# Mutational analysis of a nanobody against an SH3b domain-containing protein

The target was an SH3b domain-containing protein from *Clostridium estertheticum*, and the sequence used may represent a single domain. The site comprised several strands and their adjoining loops.

Target sequence: MNYNNSTSIANKYVQVLGSVVKQPVVSKVQDGVTTSIVNIKTGASTTSSIQGKLANKTKIEIMGKVGNFYKISYSGKIGYVSNQYVKITTK

Starting binder, a 117-residue nanobody: EVQLVESGGGLVQPGRSLTLSCAASGFTVSTYDMGWYRQAPGKQRELVAAIWNGGTQYADSVKGRFTISRDNAKNSIYLQMNSLRPEDTALYYCAASKDDEPYKEYWGQGTQVTVSS

Computed backbone of the complex, before any changes:
Amino acid sequence: MNYNNSTSIANKYVQVLGSVVKQPVVSKVQDGVTTSIVNIKTGASTTSSIQGKLANKTKIEIMGKVGNFYKISYSGKIGYVSNQYVKITTK
Amino acid sequence: EVQLVESGGGLVQPGRSLTLSCAASGFTVSTYDMGWYRQAPGKQRELVAAIWNGGTQYADSVKGRFTISRDNAKNSIYLQMNSLRPEDTALYYCAASKDDEPYKEYWGQGTQVTVSS
């Protein structure tokens, strides 16, 4: 089962007093799903420290790629996951 | 043969505690990243807690209530679950993985935890 980390909400601040529309900035993204337990690294390197883990079959939103790592957002932090543990999915 | 055997699940009232155990055989827990994962009906599997050489991680929903630990002499990991809530109801799995070996991932059969008044 895949988790969907994509957000389809396009909220834009419309700013005049009394009205705020939050717009999450959606970078160009690919959707992916983990194929195993995945380490989330602090940098795009096999030698970077592990800052967290994702279960298998977790949907992730990919914000970019650095070498063989995908840049992702998790729990409000930026992290890097090896692309060999991620299957790209369609939206 | 590699095996992970979970135990300690059960039916408990909210606010109570349980300790889950996971006994490993066929590998040494200190050389693997170890963790507890859970899946509630109709939901996706999620990390609960993990322990590795270099740190621990807890899901935000369990921080301050759950503690993962490792006993290398018994080749086991544990999950102490305090202040249990109905939303903690799930099948809890023990799992082992290695960073550099994508095909060395092992899962237990799971132990059910049900928190209900």

All structures were computer models, and effects on binding were predicted from them rather than measured. Numbering is sequential along each chain and follows no antibody scheme.

In the starting model, target Lys53 formed a salt bridge with binder Asp33 and lay against binder Leu47, Ala50 and Trp52. Target Ile37 was covered by binder Tyr37, Ser97, Glu105 and Trp107. Each step mutated the template, meaning the best design so far.

## 1. Positions 57 and 105

Mutating glutamine 57 to tyrosine and glutamate 105 to leucine gave a poorer predicted binder. In the template, Gln57 of CDR2 touched target Gly52 and hydrogen-bonded to the Lys53 backbone, while Glu105 of CDR3 lay against target Ser36 and Ile37 and bonded to the latter's backbone. A leucine side chain cannot hydrogen-bond, but the variant had no reliable pose, and neither mutation could be singled out.

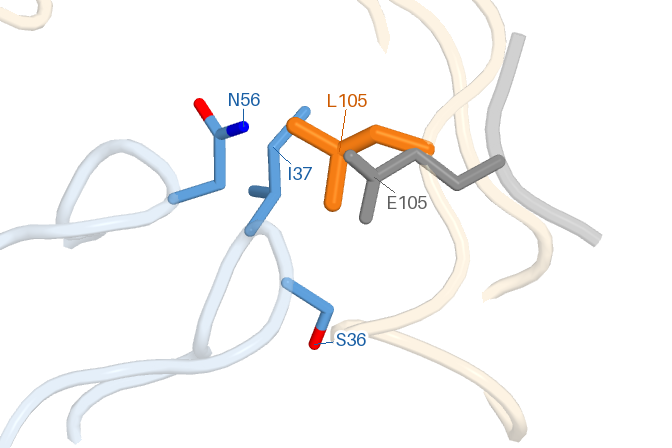
Glutamate 105 to leucine, overlaid on the template pose near target Ser36, Ile37 and Asn56, with the old side chain gray, the new orange and target residues blue. Throughout, dashed lines are the polar contacts of just the one model drawn; the discussion ignores those that don't recur across predictions.

## 2. Positions 52 and 57

With tryptophan 52 mutated to tyrosine and glutamine 57 to tryptophan, the design was expected to be a much weaker binder. Trp52, in CDR2, had rested on target Ile50 and Lys53. The smaller ring at 52 or the bulk at 57 may have been responsible, but the variant could not be placed with confidence.

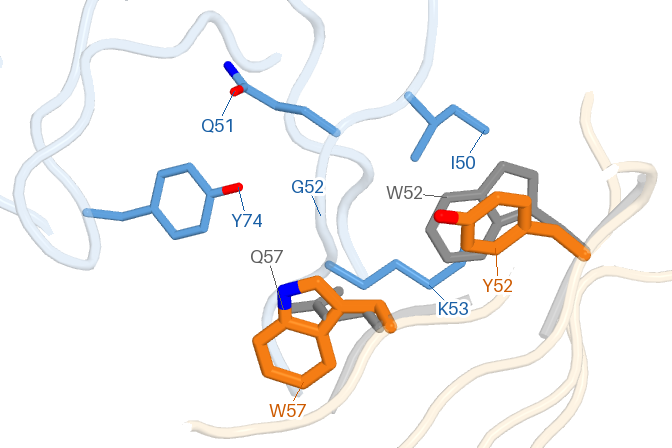
Tryptophan 52 to tyrosine and glutamine 57 to tryptophan, overlaid on the template pose beside target Ile50 through Lys53.

## 3. Positions 97 and 105

Serine 97 to tyrosine, combined with glutamate 105 to tyrosine, produced a far poorer predicted binder. Both original CDR3 residues had touched target Ile37. Two aromatic rings plausibly crowded it, although no dependable complex emerged to show this.

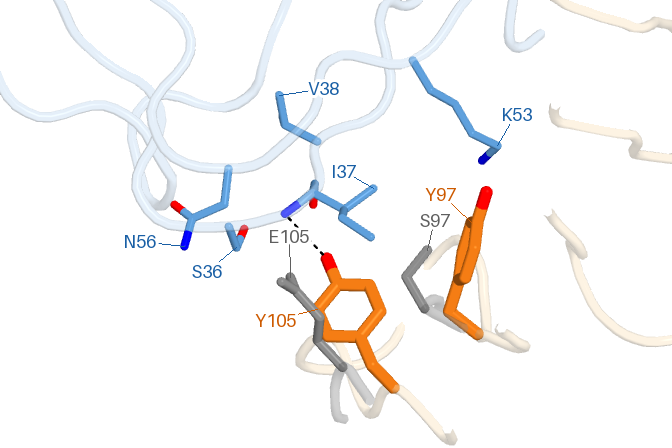
Serine 97 and glutamate 105 to tyrosine, with target Ser36, Ile37 and Lys53.

## 4. Position 102

Proline 102 to aspartate left predicted binding about the same and was not retained. This CDR3 proline had touched target Tyr85, whereas aspartate found no lasting partner. Binder Asp99 exchanged its bonds to target Asn39 and Lys41 for a hydrogen bond to Tyr85, and binder Ala50 lost contact with target Lys53. Binder Tyr103 meanwhile reached target Ser36 and the Ile37 backbone, so gains and losses apparently cancelled.

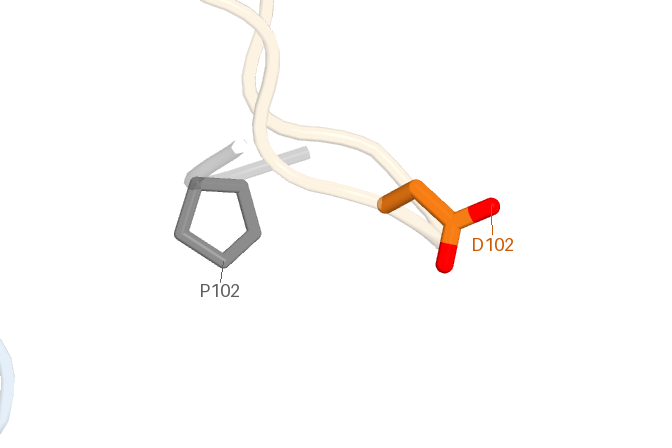
Proline 102 to aspartate, with the old binder overlaid on the new pose and no target residue near enough to draw.

## 5. Position 53

Asparagine 53 to serine yielded a comparable predicted binder, and the template stayed as it was. Neither side chain at this CDR2 position steadily touched the target, which probably explained the tolerance.

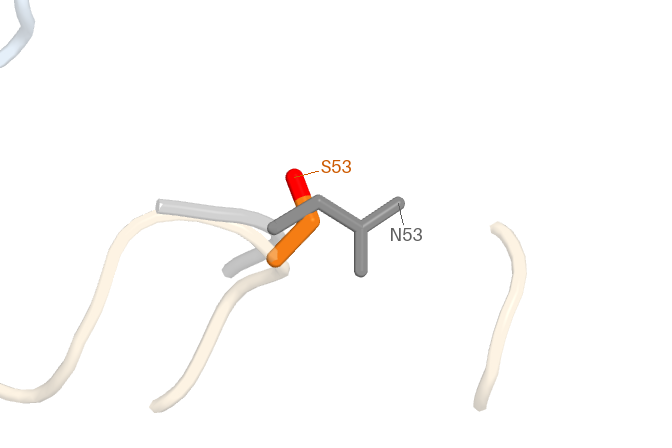
Binder asparagine 53 to serine, with no target residue near enough to draw.

## 6. Position 57

On its own, glutamine 57 to tryptophan was expected to make a much weaker binder. The variant had no trustworthy pose. Glutamine had approached the target's main chain at Gly52 and Lys53, where a rigid indole probably lacked room. This mutation could account for the loss in step 2, leaving the effect of Tyr52 unknown.

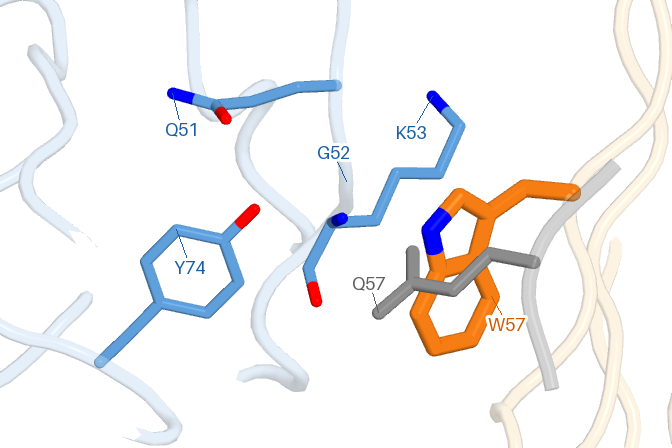
Glutamine 57 to tryptophan, with target Gln51, Gly52, Lys53 and Tyr74.

## 7. Position 33

A far poorer predicted binder resulted from aspartate 33 to tyrosine. The CDR1 carboxylate had paired with the positive charge of target Lys53. A large, neutral ring cannot form that salt bridge, a likely reason why the model found no convincing arrangement.

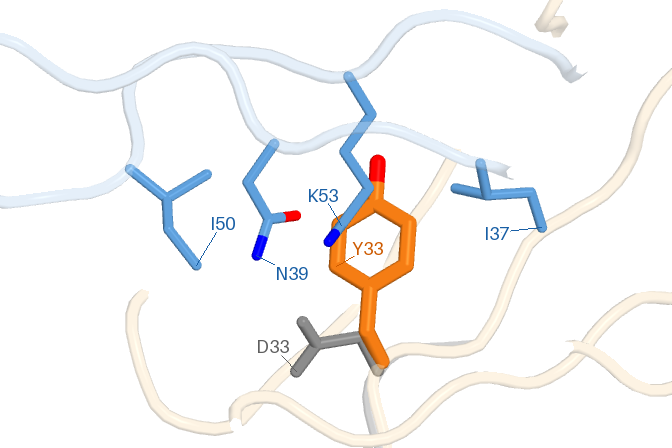
Aspartate 33 to tyrosine, overlaid on the template pose near target Asn39, Ile50 and Lys53.

## 8. Position 97

Serine 97 to aspartate gave a better predicted binder, which became the template. Aspartate preserved serine's contact with target Ile37 and added a salt bridge to Lys53, while binder framework Arg45 came to rest on target Ala55. The gain probably arose from offering the lysine another carboxylate, alongside binder Asp33, with little added bulk.

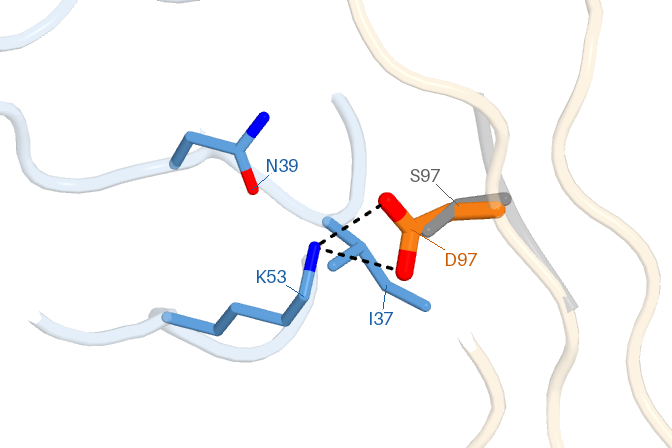
Serine 97 to aspartate, with target Ile37, Asn39 and Lys53.

## 9. Position 50

On the Asp97 template, alanine 50 to tyrosine was expected to yield a much weaker binder. The methyl group of this CDR2 alanine had only grazed target Lys53. The variant could not be reliably positioned, suggesting that light contact did not mean spare room.

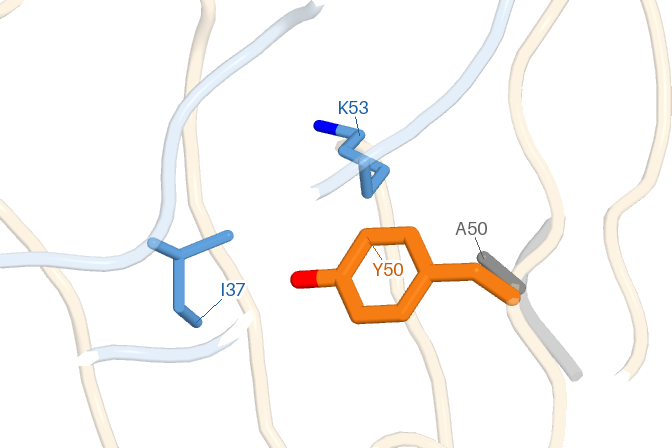
Alanine 50 to tyrosine, with target Ile37 and Lys53.

## 10. Position 50

Alanine 50 to glutamine made a far poorer predicted binder, again without a credible pose. Since a flexible amide fared as badly as an aromatic ring, size seemed to be the constraint beside target Lys53.

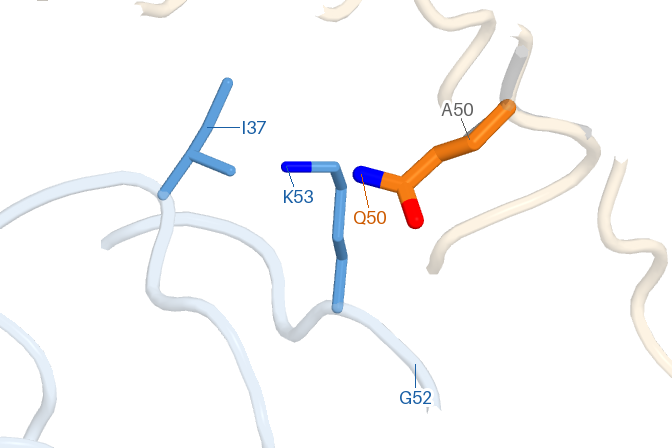
Alanine 50 to glutamine, overlaid on the template pose near target Ile37, Gly52 and Lys53.

## 11. Positions 53 and 99

Together, asparagine 53 to serine and aspartate 99 to arginine were expected to give a stronger binder, and both were carried forward. Binder Ser53 made no steady contact. In CDR3, Asp99 had held a hydrogen bond to target Asn39 and a salt bridge to Lys41; the longer arginine instead bonded to the target's Ile37 backbone and lay against Tyr85. Binder Tyr103 also gained contact with target Ser36 and a hydrogen bond to the Ile37 backbone. Given the neutral result of step 5, arginine was the likelier cause.

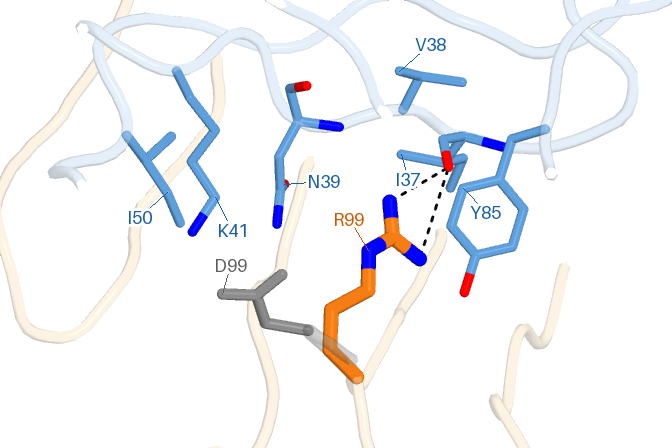
Aspartate 99 to arginine, with target Ile37, Asn39, Lys41 and Tyr85.

## 12. Position 50

Repeated on the updated template, alanine 50 to tyrosine produced a far poorer predicted binder. Alanine now sat against target Lys53, and the tyrosine variant had no dependable placement. The intervening mutations had apparently opened no space.

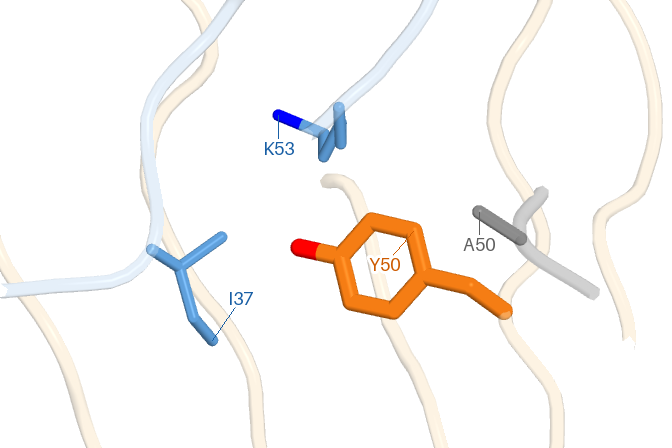
Alanine 50 to tyrosine, beside target Ile37 and Lys53.

## 13. Position 103

After mutation of tyrosine 103 to threonine, a weaker binder was expected. This CDR3 tyrosine had spanned target Ser36 and Tyr85 and hydrogen-bonded to the Ile37 backbone. Threonine kept none of these contacts, presumably because it was too short to reach, despite also bearing a hydroxyl.

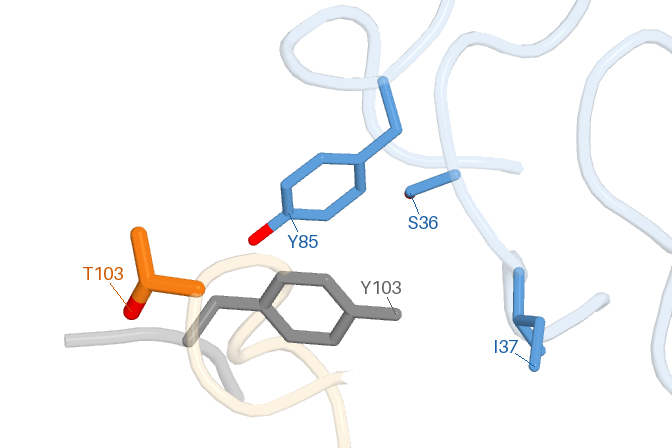
Tyrosine 103 to threonine, with target Ser36, Ile37 and Tyr85.

## 14. Position 97

Aspartate 97 to valine resulted in a far poorer predicted binder. Valine still touched target Ile37 but could not form the salt bridge to Lys53. Hydrogen bonds from binder Gln44 and Tyr103 to the target backbone, at Lys59 and Ile37 respectively, also disappeared, although binder Trp52 regained contact with target Lys53. As valine and aspartate are similar in size, charge appeared to be what mattered.

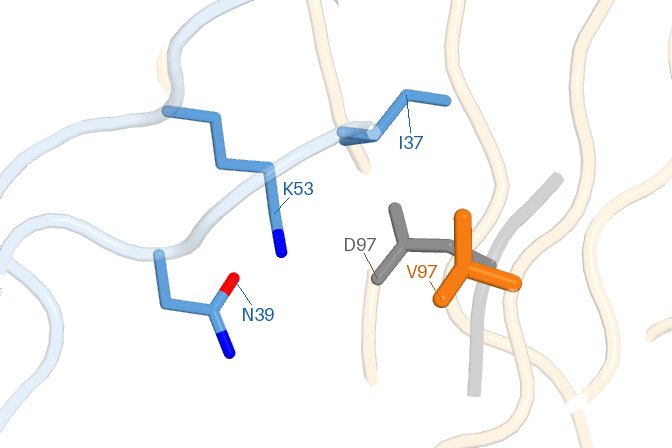
Aspartate 97 to valine, with target Ile37, Asn39 and Lys53.

## 15. Position 52

The variant carrying tryptophan 52 to glycine was expected to be a much weaker binder. The indole had covered target Ile50, and without it the pose was uncertain. Glycine offers no comparable hydrophobic surface and may also have loosened CDR2.

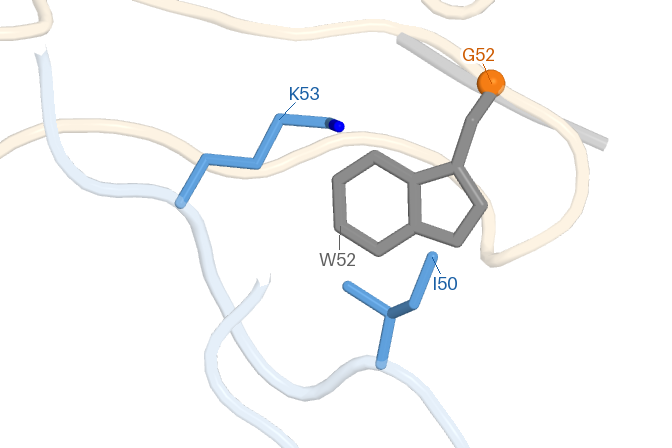
Tryptophan 52 to glycine, overlaid on the template pose near target Ile50 and Lys53.

## 16. Position 99

Returning arginine 99 to aspartate gave a poorer predicted binder. Aspartate recovered the hydrogen bond to target Asn39 but lost arginine's contacts with Tyr85 and the Ile37 backbone, and binder Tyr103 lost its own bond to that backbone. Because binder Ser53 remained, this step isolated arginine's contribution to step 11.

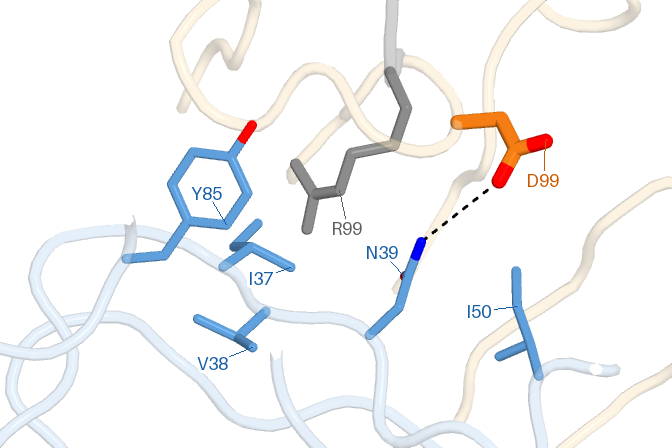
Arginine 99 to aspartate, with target Ile37, Asn39 and Tyr85.

## 17. Position 96

Alanine 96 to isoleucine was expected to make a much weaker binder. At the base of CDR3, alanine had only brushed target Ile37. That faint contact did not explain the loss, and the variant had no reliable pose; a branched side chain may have disturbed the loop itself.

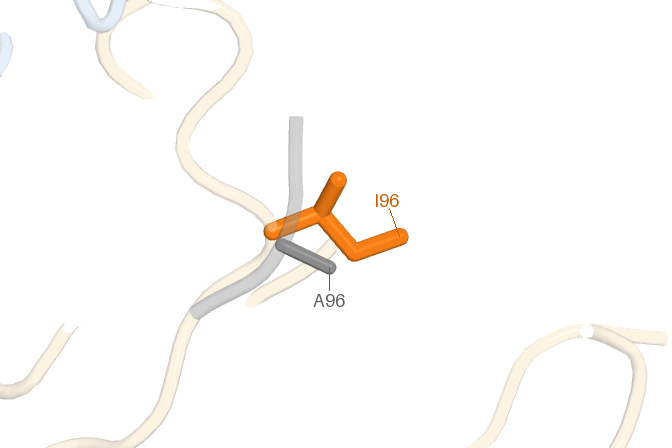
Alanine 96 to isoleucine, overlaid on the template pose, with no target residue near enough to draw.

## 18. Position 57

Glutamine 57 to serine produced a better predicted binder and entered the template. Glutamine's contacts with target Gly52 and the Lys53 backbone gave way to a hydrogen bond to the Gln51 backbone. Taken with the earlier aromatic variants, this suggested that a short polar side chain suited the close approach to this strand.

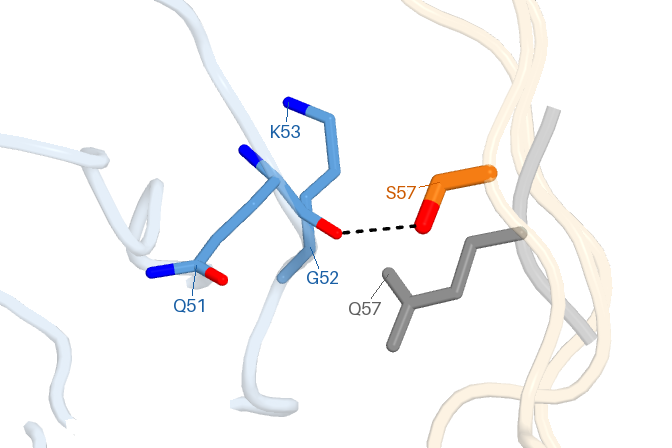
Glutamine 57 to serine, with target Gln51, Gly52 and Lys53.

## 19. Position 50

Mutating alanine 50 to tryptophan gave a far poorer predicted binder, so alanine was kept. Its methyl group had rested on target Lys53, whereas the variant could not be convincingly placed. Like tyrosine and glutamine, tryptophan was probably too large.

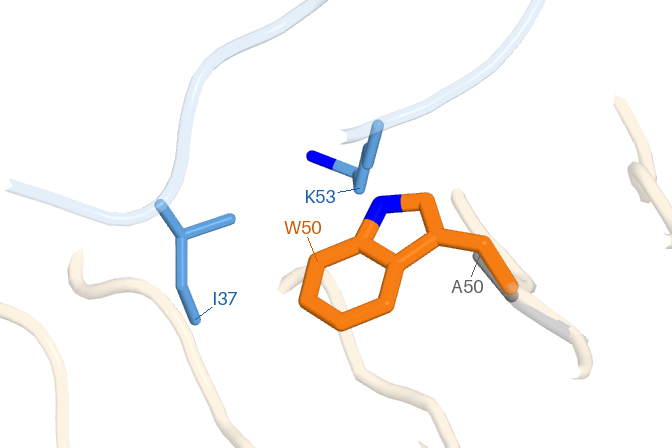
Alanine 50 to tryptophan, overlaid on the template pose near target Ile37 and Lys53.

## The resulting design and the target's preferences

The best design, from step 18, combined asparagine 53 to serine, glutamine 57 to serine, serine 97 to aspartate and aspartate 99 to arginine. It was a far better predicted binder than the starting nanobody, with a confidently modelled interface.

Final sequence: EVQLVESGGGLVQPGRSLTLSCAASGFTVSTYDMGWYRQAPGKQRELVAAIWSGGTSYADSVKGRFTISRDNAKNSIYLQMNSLRPEDTALYYCAADKRDEPYKEYWGQGTQVTVSS

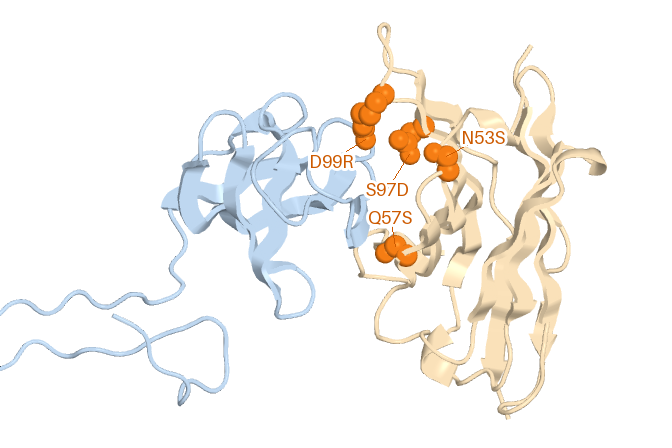
The whole final complex, with the target pale blue, the binder pale orange and side chains differing from the start as orange spheres.

The predictions favored a binder organized around target Lys53 and Ile37. The lysine was best met by short acidic side chains at binder positions 33 and 97, with a small alanine at 50. Nearby, the preferred binder residues were a large aromatic at 52, covering target Ile50, and a short polar one at 57, bonding to the target backbone.

At target Ile37, the favored design set framework Tyr37 and Trp107 against the residue and hydrogen-bonded to its backbone through the long side chains of Arg99, Tyr103 and Glu105. Those framework residues were never mutated, however, and Glu105 never alone. Arginine was preferred to aspartate at 99 despite lying near the like charge of target Lys53, and binder positions 53 and 102 tolerated the substitutions tried.

The predictions argued against adding bulk at binder positions 50, 57 and 96, removing the negative charge at 33 or 97, and replacing the aromatic residues at 52 and 103 with small ones.